Reshaping an antibody against a Massilia hydrolase

The starting design is an antibody Fv, a pair of heavy-chain and light-chain variable domains, modelled against ADP-ribosyl-(dinitrogen reductase) hydrolase from Massilia. It sits across a target helix and reaches onto the neighbouring strands. The structures and binding changes described here all come from computer predictions, not lab measurements.

Target sequence: MITAAEIEQCFMNREGGLCVDTRAHHLTDPLTNWFVAKTDQNRVLKIMFVPVKDGVELKSAYEATVEICRIYNKYAKP

Starting design: VH: QVQLVQSGAEVKKPGSSVKVSCKASGGTSSNDVTSWVRQAPGQGLEWMGGIHPKYGLTNYAQKFQGRVTITADESTSTAYMELSSLRSEDTAVYYCARYDDRTYDDGMDVWGQGTTVTVSS VL: QSVLTQPPSVSEAPRQRVTISCSGSSSNIGGNDVNWYQQLPGKAPKLLIYYDDERASGVSDRFSGSKSGTSASLAISGLQSEDEADYYCAAFDDSRDAWVFGGGTQLTVL

Predicted starting complex, target first:
């Protein structure tokens, strides 16, 4: 179970850029962004959100995998 | 250019363990995922698992869960695959492969030369 | 038995075109990109195609990939004797949380 505090920690602890989900069945307006970050307890999470006026709308959060991290590190943009 | 050099061939008895090394040269990153793929004689490729050193994450194919341990030593740019409780069916060539973050390509685009492990009594 | 299904062998004359099929499911090819690897006799595999249809660096434009639904295909045109190899499709499988390969296809150029 991922807590709201853990999600907030990931936003605060993000060191890398963002990926944009452009796959057809996942399209949103604005497009969904995602990143990988650690919680304060070193739990590694993938966080997906949509930018909105004055903030973000959280879409999902789940544990990162080796493959998720690989994709993030290769494709994330600052 | 990244190159992967694996440790030499091994002959093992059933029930023992083997640890194969895979040293990268030509530039290394804690972001580099290393996968291990094996190939039994006359058979196809079989993915065993992989490691992302930066996050300390490993992933193993279900078939090998509990028998395989994949680790990495970032100070020596070396990944390791250890397979325990060896059986004759584990006789194979073991490859390490890497996803090179610095190229446009997206896949296992750098491979070691392979390490032959023979399990016999 | 491999998760992805490929024909065990195909053959075709020099300078002709051959296709190699790869059949999977919604948990792998249907939702994830397909890679293709070439393995020359006695050698390590080499990445040929990624993202279903993108050629890896240094790969001849005689190689092309495609995907439809849960099936993928590798096409090789202008066949040369140097193309004699084993060819493997691969995709990540979401239900297994693992990469899966086809059983391999041995190409003979006659």
């Amino acid at each position: 179970m991922i807590t709201a505090a853990e999600i907030e920690q990931c936003f605060m602890n993000r060191e890398g850029g963002l990926c944009v989900d452009t796959r057809a069945h996942h399209l949103t307006d604005p497009l969904t962004n995602w990143f990988v970050a650690k919680t304060d307890q070193n739990r590694v999470l993938k966080i997906m959100f949509v930018p909105v006026k004055d903030g973000v709308e959280l879409k999902s959060a789940y544990e990162a995998t080796v493959e998720i991290c690989r994709i993030y590190n290769k494709y994330a943009k600052p | 250019q990244v190159q992967l050099v694996q440790s030499g061939a091994e002959v093992k008895k059933p029930g023992s363990s083997v640890k194969v090394s895979c040293k990268a040269s030509g530039g290394t990153s804690s972001n580099d995922v290393t996968s291990w793929v094996r190939q039994a004689p006359g058979q196809g490729l079989e993915w065993m698992g992989g490691i992302h050193p930066k996050y300390g994450l490993t992933n193993y194919a279900q078939k090998f869960q509990g028998r395989v341990t994949i680790t990495a030593d970032e100070s020596t740019s070396t990944a390791y695959m250890e397979l325990s409780s060896l059986r004759s069916e584990d006789t194979a060539v073991y490859y390490c492969a890497r996803y090179d973050d610095r190229t446009y390509d997206d896949g296992m685009d750098v491979w070691g030369q392979g390490t032959t492990v023979t399990v016999s009594s | 038995q491999s998760v992805l299904t490929q024909p065990p062998s195909v053959s075709e004359a020099p300078r002709q075109r051959v296709t190699i099929s790869c059949s999977g499911s919604s948990s792998n090819i249907g939702g994830n990109d397909v890679n293709w690897y070439q393995q020359l006799p006695g050698k390590a595999p080499k990445l040929l195609i990624y993202y279903d249809d993108e050629r890896a660096s240094g790969v001849s434009d005689r190689f092309s990939g495609s995907k439809s639904g849960t099936s993928a295909s590798l096409a090789i045109s202008g066949l040369q004797s140097e193309d004699e190899a084993d060819y493997y499709c691969a995709a990540f499988d979401d239900s297994r949380d693992a990469w899966v390969f086809g059983g391999g296809t041995q190409l003979t150029v006659l």

Residues are numbered sequentially along each chain. The heavy-chain CDR-H2 loop covers target V66 and C69 on the helix and V36 and V44 on the strands. CDR-H3 meets target R70, K74 and Y75, while CDR-H1 touches target N73. The light chain adds contacts with target E67 and Y75. Each round alters the best design so far, called the parent.

Round 1 makes heavy-chain Y99→F in CDR-H3, where the tyrosine rests against target R70. Predicted binding is improved, and the variant becomes the parent. Phenylalanine keeps that contact, and heavy-chain D101 gains a hydrogen bond to the backbone of target K74. The ring seems to be the useful part, and dropping its hydroxyl may let the loop settle better.

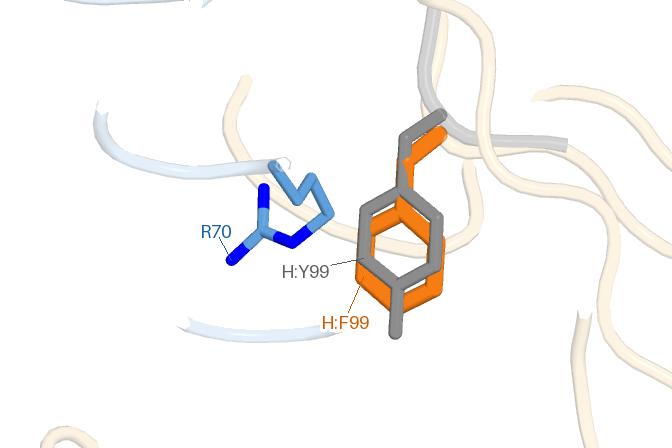
Heavy-chain Y99→F beside target R70, with the old side chain in gray, the new one in orange and the target in blue. Each close-up shows one of several predicted models, with close polar atoms joined by dashes; the text goes by what most predictions agree on, which may be fewer bonds.

Round 2 combines heavy-chain F99→Y + D101→G, changing the ring against target R70 and the aspartate bonded to target K74. The pair is predicted to be very damaging and is dropped. No reliable pose emerges. Glycine may make CDR-H3 too flexible, adding to the cost of undoing round 1.

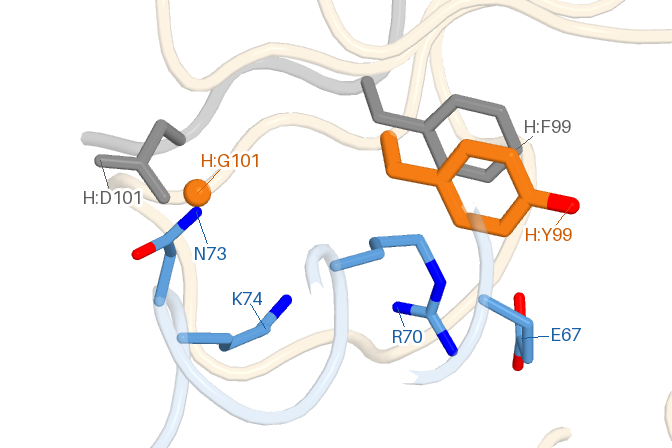
Heavy-chain F99→Y + D101→G with target E67, R70, N73 and K74.

Round 3 tries heavy-chain D105→Y, at a CDR-H3 residue whose backbone hydrogen-bonds to target K74. The substitution is predicted to be tolerated, but without a gain the parent stays. Tyrosine makes the same bond, probably because a backbone contact asks little of the side chain.

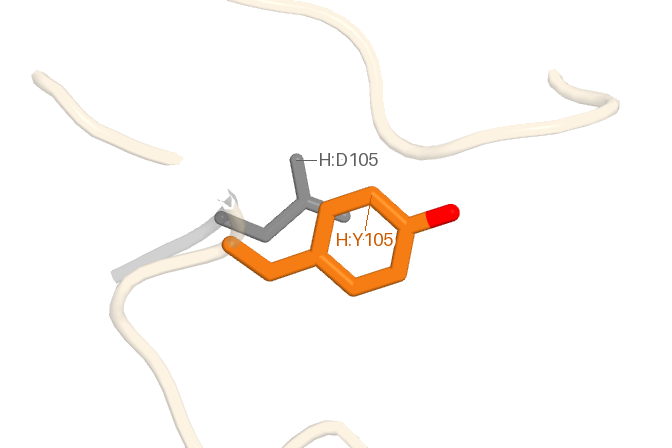
Heavy-chain D105→Y, with no target residue near enough to draw.

In round 4, heavy-chain G50→S adds a small side chain where CDR-H2 just grazes target V66. Predicted binding is unchanged, and glycine is kept. Serine's contact is equally faint, suggesting that it fits but finds nothing to hold.

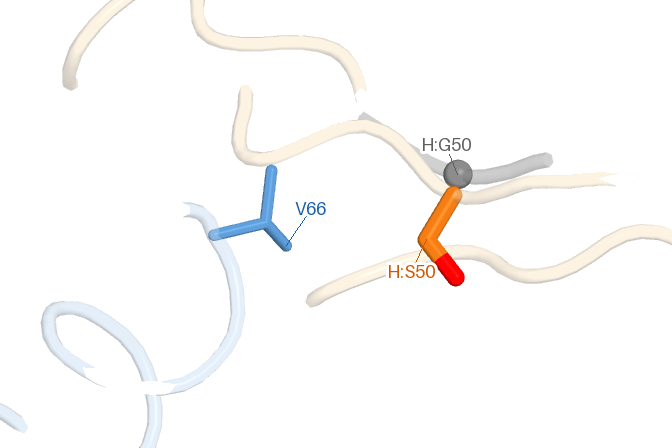
Heavy-chain G50→S near target V66.

Round 5 moves to CDR-L3 with light-chain D97→S, where the aspartate brushes target T65. This is predicted to be harmless, and the parent stands. Serine has no lasting target contact. Heavy-chain N59 gains a hydrogen bond to the backbone of target V66, while heavy-chain L57 leaves target T65 and heavy-chain D101 loses its bond to target K74. These shifts may roughly cancel.

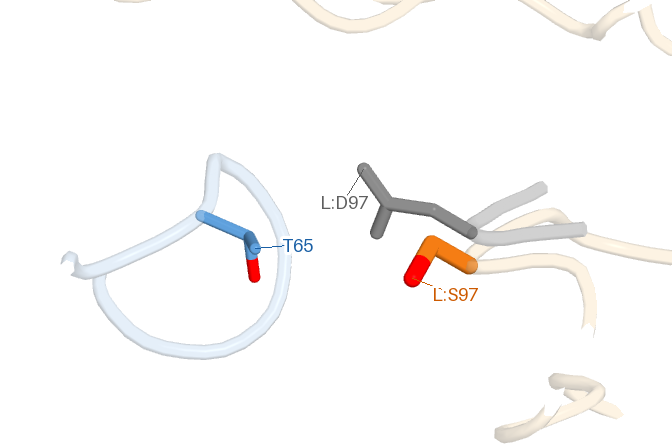
Light-chain D97→S near target T65.

Round 6 tests heavy-chain D106→F. This CDR-H3 aspartate forms a salt bridge with target R70 and lies against target Y75, sharing a hydrogen bond with it. Predicted binding is reduced, so aspartate stays. Phenylalanine gives up those interactions to lean on target K74. Other contacts come and go, including a new salt bridge from heavy-chain K54 to target E15, but apparently none makes up for an acid paired with the arginine.

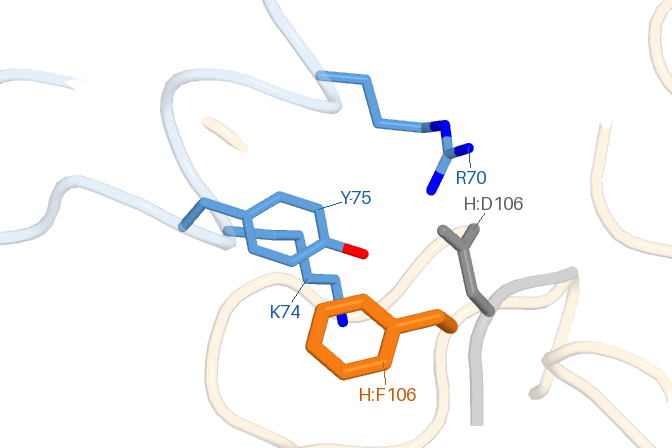
Heavy-chain D106→F among target R70, K74 and Y75.

Round 7 makes heavy-chain D105→E, lengthening an acid whose backbone bonds to target K74. The substitution is predicted to be advantageous and is carried forward. The contacts stay the same and do not explain the gain. The longer side chain might place its charge more comfortably near this positively charged stretch of helix.

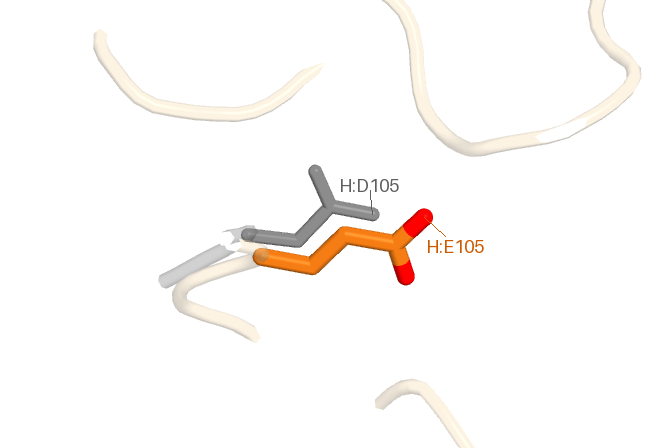
Heavy-chain D105→E, with no target residue within drawing range.

Round 8 pairs heavy-chain N31→R + Y55→G. The CDR-H1 asparagine touches target N73, while the CDR-H2 tyrosine covers target V36, V44 and C69 and hydrogen-bonds to N73. Predicted binding is sharply reduced, and the parent is retained. The variant cannot be placed with confidence. Stripping a ring from a hydrophobic patch is a plausible cause, though the bulky arginine could also contribute.

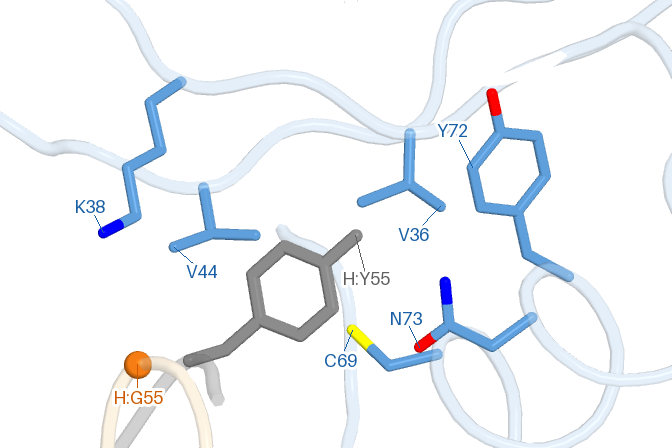
Heavy-chain Y55→G, laid onto the parent's pose, with target V36, V44, C69 and N73 among its neighbours.

Round 9 introduces heavy-chain V33→D + Y55→R. The CDR-H1 valine lies against target V66 and R70, and the tyrosine sits on the patch around target V44. Together they are predicted to be very harmful, and neither is kept. There is no trustworthy pose to inspect. Both put charge against largely nonpolar surface, where shedding water is likely to be costly.

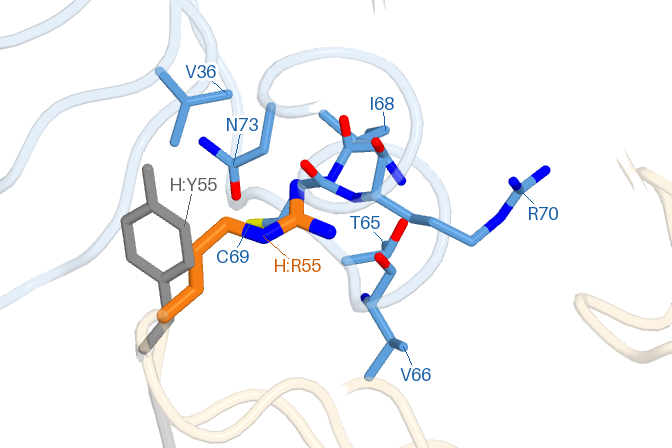
Heavy-chain Y55→R, laid onto the parent's pose, with target residues including V36, V66, C69 and R70.

In round 10, heavy-chain Y55→L + D106→K replaces the ring on that same patch and reverses the charge facing target R70. The combination is predicted to be severely damaging and is discarded. Again the pose is uncertain. Lysine may repel the arginine and leucine may cover the patch poorly, but their effects cannot be separated.

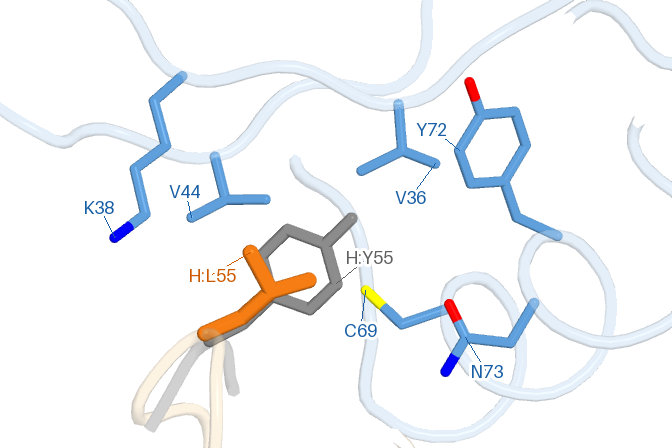
Heavy-chain Y55→L with target V36, K38, V44, C69, Y72 and N73.

Round 11 joins heavy-chain N59→Y + light-chain Y51→V. The CDR-H2 asparagine touches target V66, and the CDR-L2 tyrosine meets target Y75 through packing and a hydrogen bond. Predicted binding is about the same, leaving the parent in place. The new tyrosine still meets target V66, while valine hardly reaches target Y75, and several nearby contacts shift. Either the light-chain bond is dispensable or the other changes offset its loss.

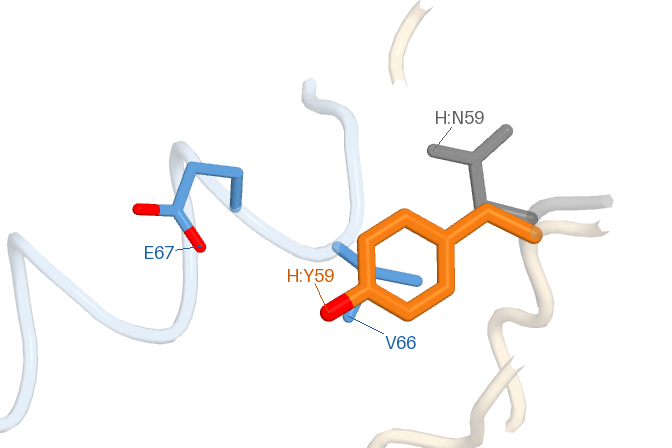
Heavy-chain N59→Y beside target V66 and E67.

Round 12 tries heavy-chain T103→I, at another CDR-H3 position that holds target K74 through its backbone. It is predicted to be harmless but is not adopted. Isoleucine preserves the bond, so the threonine hydroxyl appears unnecessary.

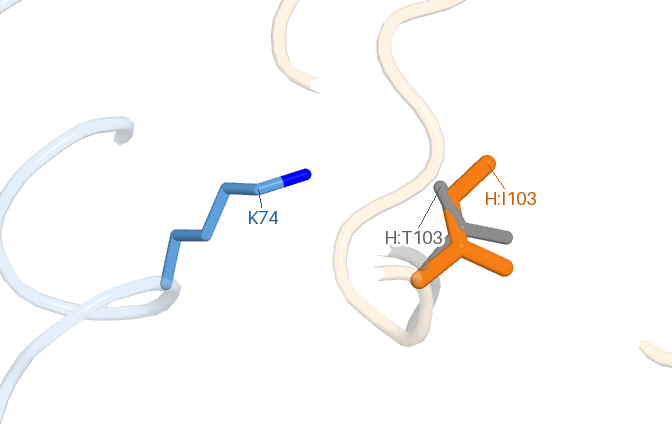
Heavy-chain T103→I beside target K74.

Round 13 makes heavy-chain F99→Y alone, restoring the hydroxyl on the ring against target R70. This is predicted to be harmful, and phenylalanine remains. Tyrosine still touches the arginine, so the contacts offer no explanation. The result agrees with round 1, however, and may reflect the cost of burying a hydroxyl without a good partner.

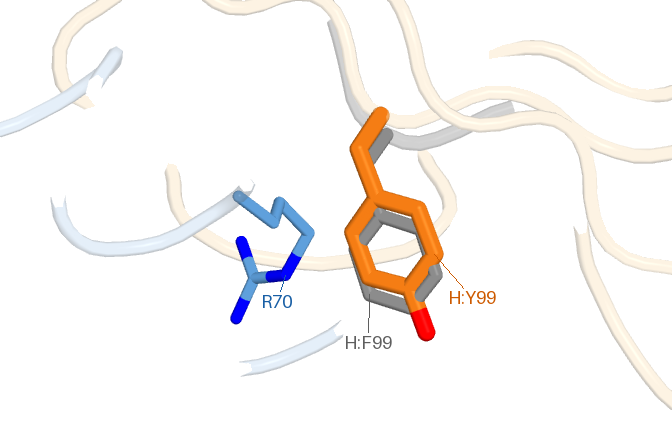
Heavy-chain F99→Y beside target R70.

Round 14 brings heavy-chain Y55→W + Y104→Q. The first tyrosine covers target V36, V44 and C69 and bonds to N73, while the second, in CDR-H3, only skims target K74. Predicted binding is improved, and both substitutions enter the parent. Tryptophan keeps the old contacts and extends to target A37, K38 and Y72, while glutamine stays peripheral. Target N73 gains a hydrogen bond with heavy-chain N31 and loses one with heavy-chain H52. Broader coverage by the larger ring is an appealing explanation, but neither substitution is tested alone.

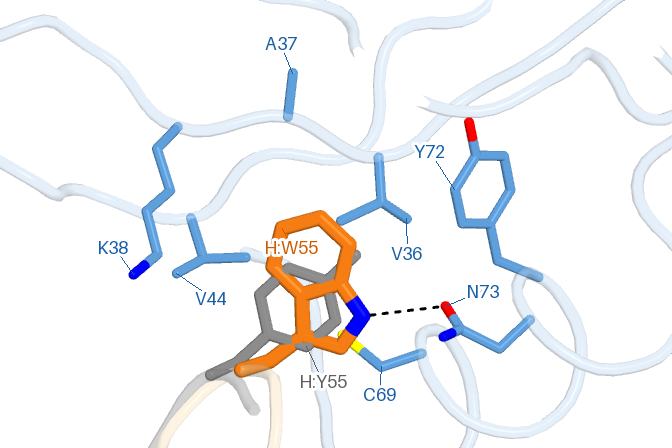
Heavy-chain Y55→W with target V36, A37, K38, V44, C69, Y72 and N73.

Round 15 tests heavy-chain D101→L, replacing an aspartate that touches target K74 and bonds to its backbone. Leucine is predicted to be tolerated, though it is not carried forward. It lies against target N73 and K74, perhaps trading the lost bond for packing. Nearby, heavy-chain W55 loses its contact with target Y72 and its bond to N73, while heavy-chain H52 bonds to target N73 and heavy-chain K54 pairs with target E15.

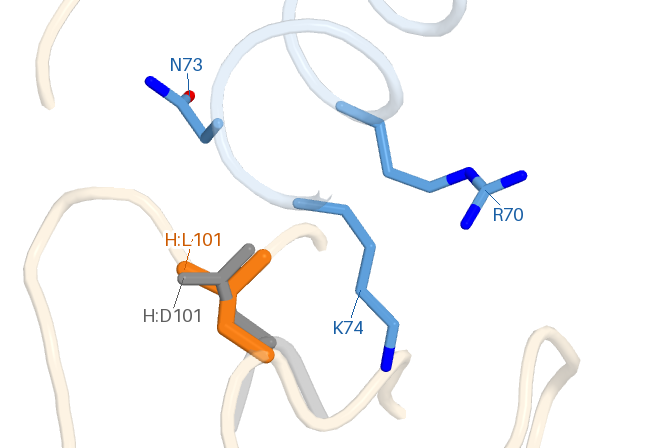
Heavy-chain D101→L with target R70, N73 and K74.

In round 16, heavy-chain T103→Y puts a ring on a residue whose backbone bonds to target K74. Predicted binding is unchanged, as is the parent. That bond survives, although heavy-chain D100 and D101 lose theirs to the same lysine and heavy-chain D106 comes to rest against it. As with isoleucine, the side chain seems to matter little.

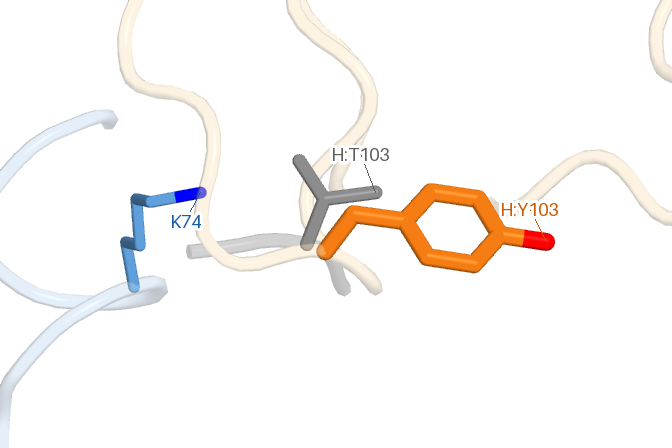
Heavy-chain T103→Y beside target K74.

Round 17 combines heavy-chain K54→G + light-chain D97→N. The CDR-H2 lysine has only a glancing contact with target N73, and the aspartate now rests on target T65. The pair is predicted to be helpful and is kept. Glycine makes no consistent contact and asparagine stays on target T65, so the contacts leave the gain unexplained. Glycine might ease the turn beside heavy-chain W55, or a neutral amide might suit the interface edge.

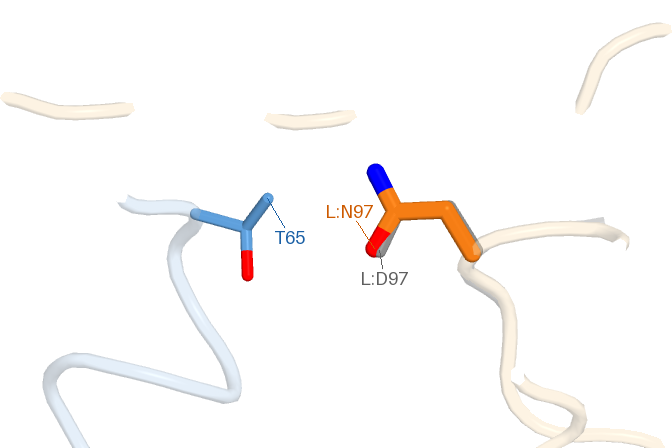
Light-chain D97→N beside target T65.

The round 17 design is the best overall, with a confidently modelled interface and predicted binding greatly improved over the start. It carries heavy-chain K54→G + Y55→W + Y99→F + Y104→Q + D105→E and light-chain D97→N.

Final design: VH: QVQLVQSGAEVKKPGSSVKVSCKASGGTSSNDVTSWVRQAPGQGLEWMGGIHPGWGLTNYAQKFQGRVTITADESTSTAYMELSSLRSEDTAVYYCARFDDRTQEDGMDVWGQGTTVTVSS VL: QSVLTQPPSVSEAPRQRVTISCSGSSSNIGGNDVNWYQQLPGKAPKLLIYYDDERASGVSDRFSGSKSGTSASLAISGLQSEDEADYYCAAFDDSRNAWVFGGGTQLTVL

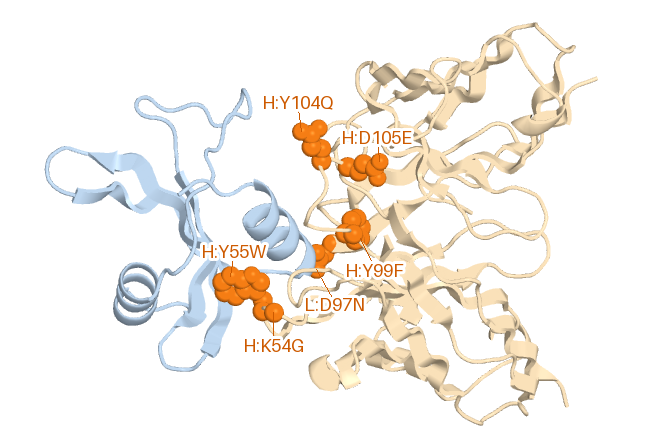
The whole final complex, with the target in pale blue, the binder in pale orange and side chains that differ from the start as orange spheres.

Against this target, the predictions favor a large aromatic at heavy-chain position 55, spanning target V36, V44 and C69, although that position only ever changes alongside another. The cleanest evidence surrounds target R70, where they favor phenylalanine over tyrosine at heavy-chain 99 and a salt-bridging aspartate at heavy-chain 106. Target K74 is held mainly by the CDR-H3 backbone, which leaves heavy-chain 103 and 105 room to vary, with glutamate preferred at 105. Heavy-chain N31, V33 and L57 and light-chain F92 and W99 supply supporting contacts in both the starting and final designs.

The predictions argue against removing the acid at heavy-chain 106. They also warn, on the evidence of paired substitutions, against glycine at heavy-chain 101, charge at heavy-chain 31 or 33, and losing the ring at heavy-chain 55. The favored binder keeps the nonpolar patch covered, gives target R70 both a ring and an acid, and holds its loop backbone around target K74.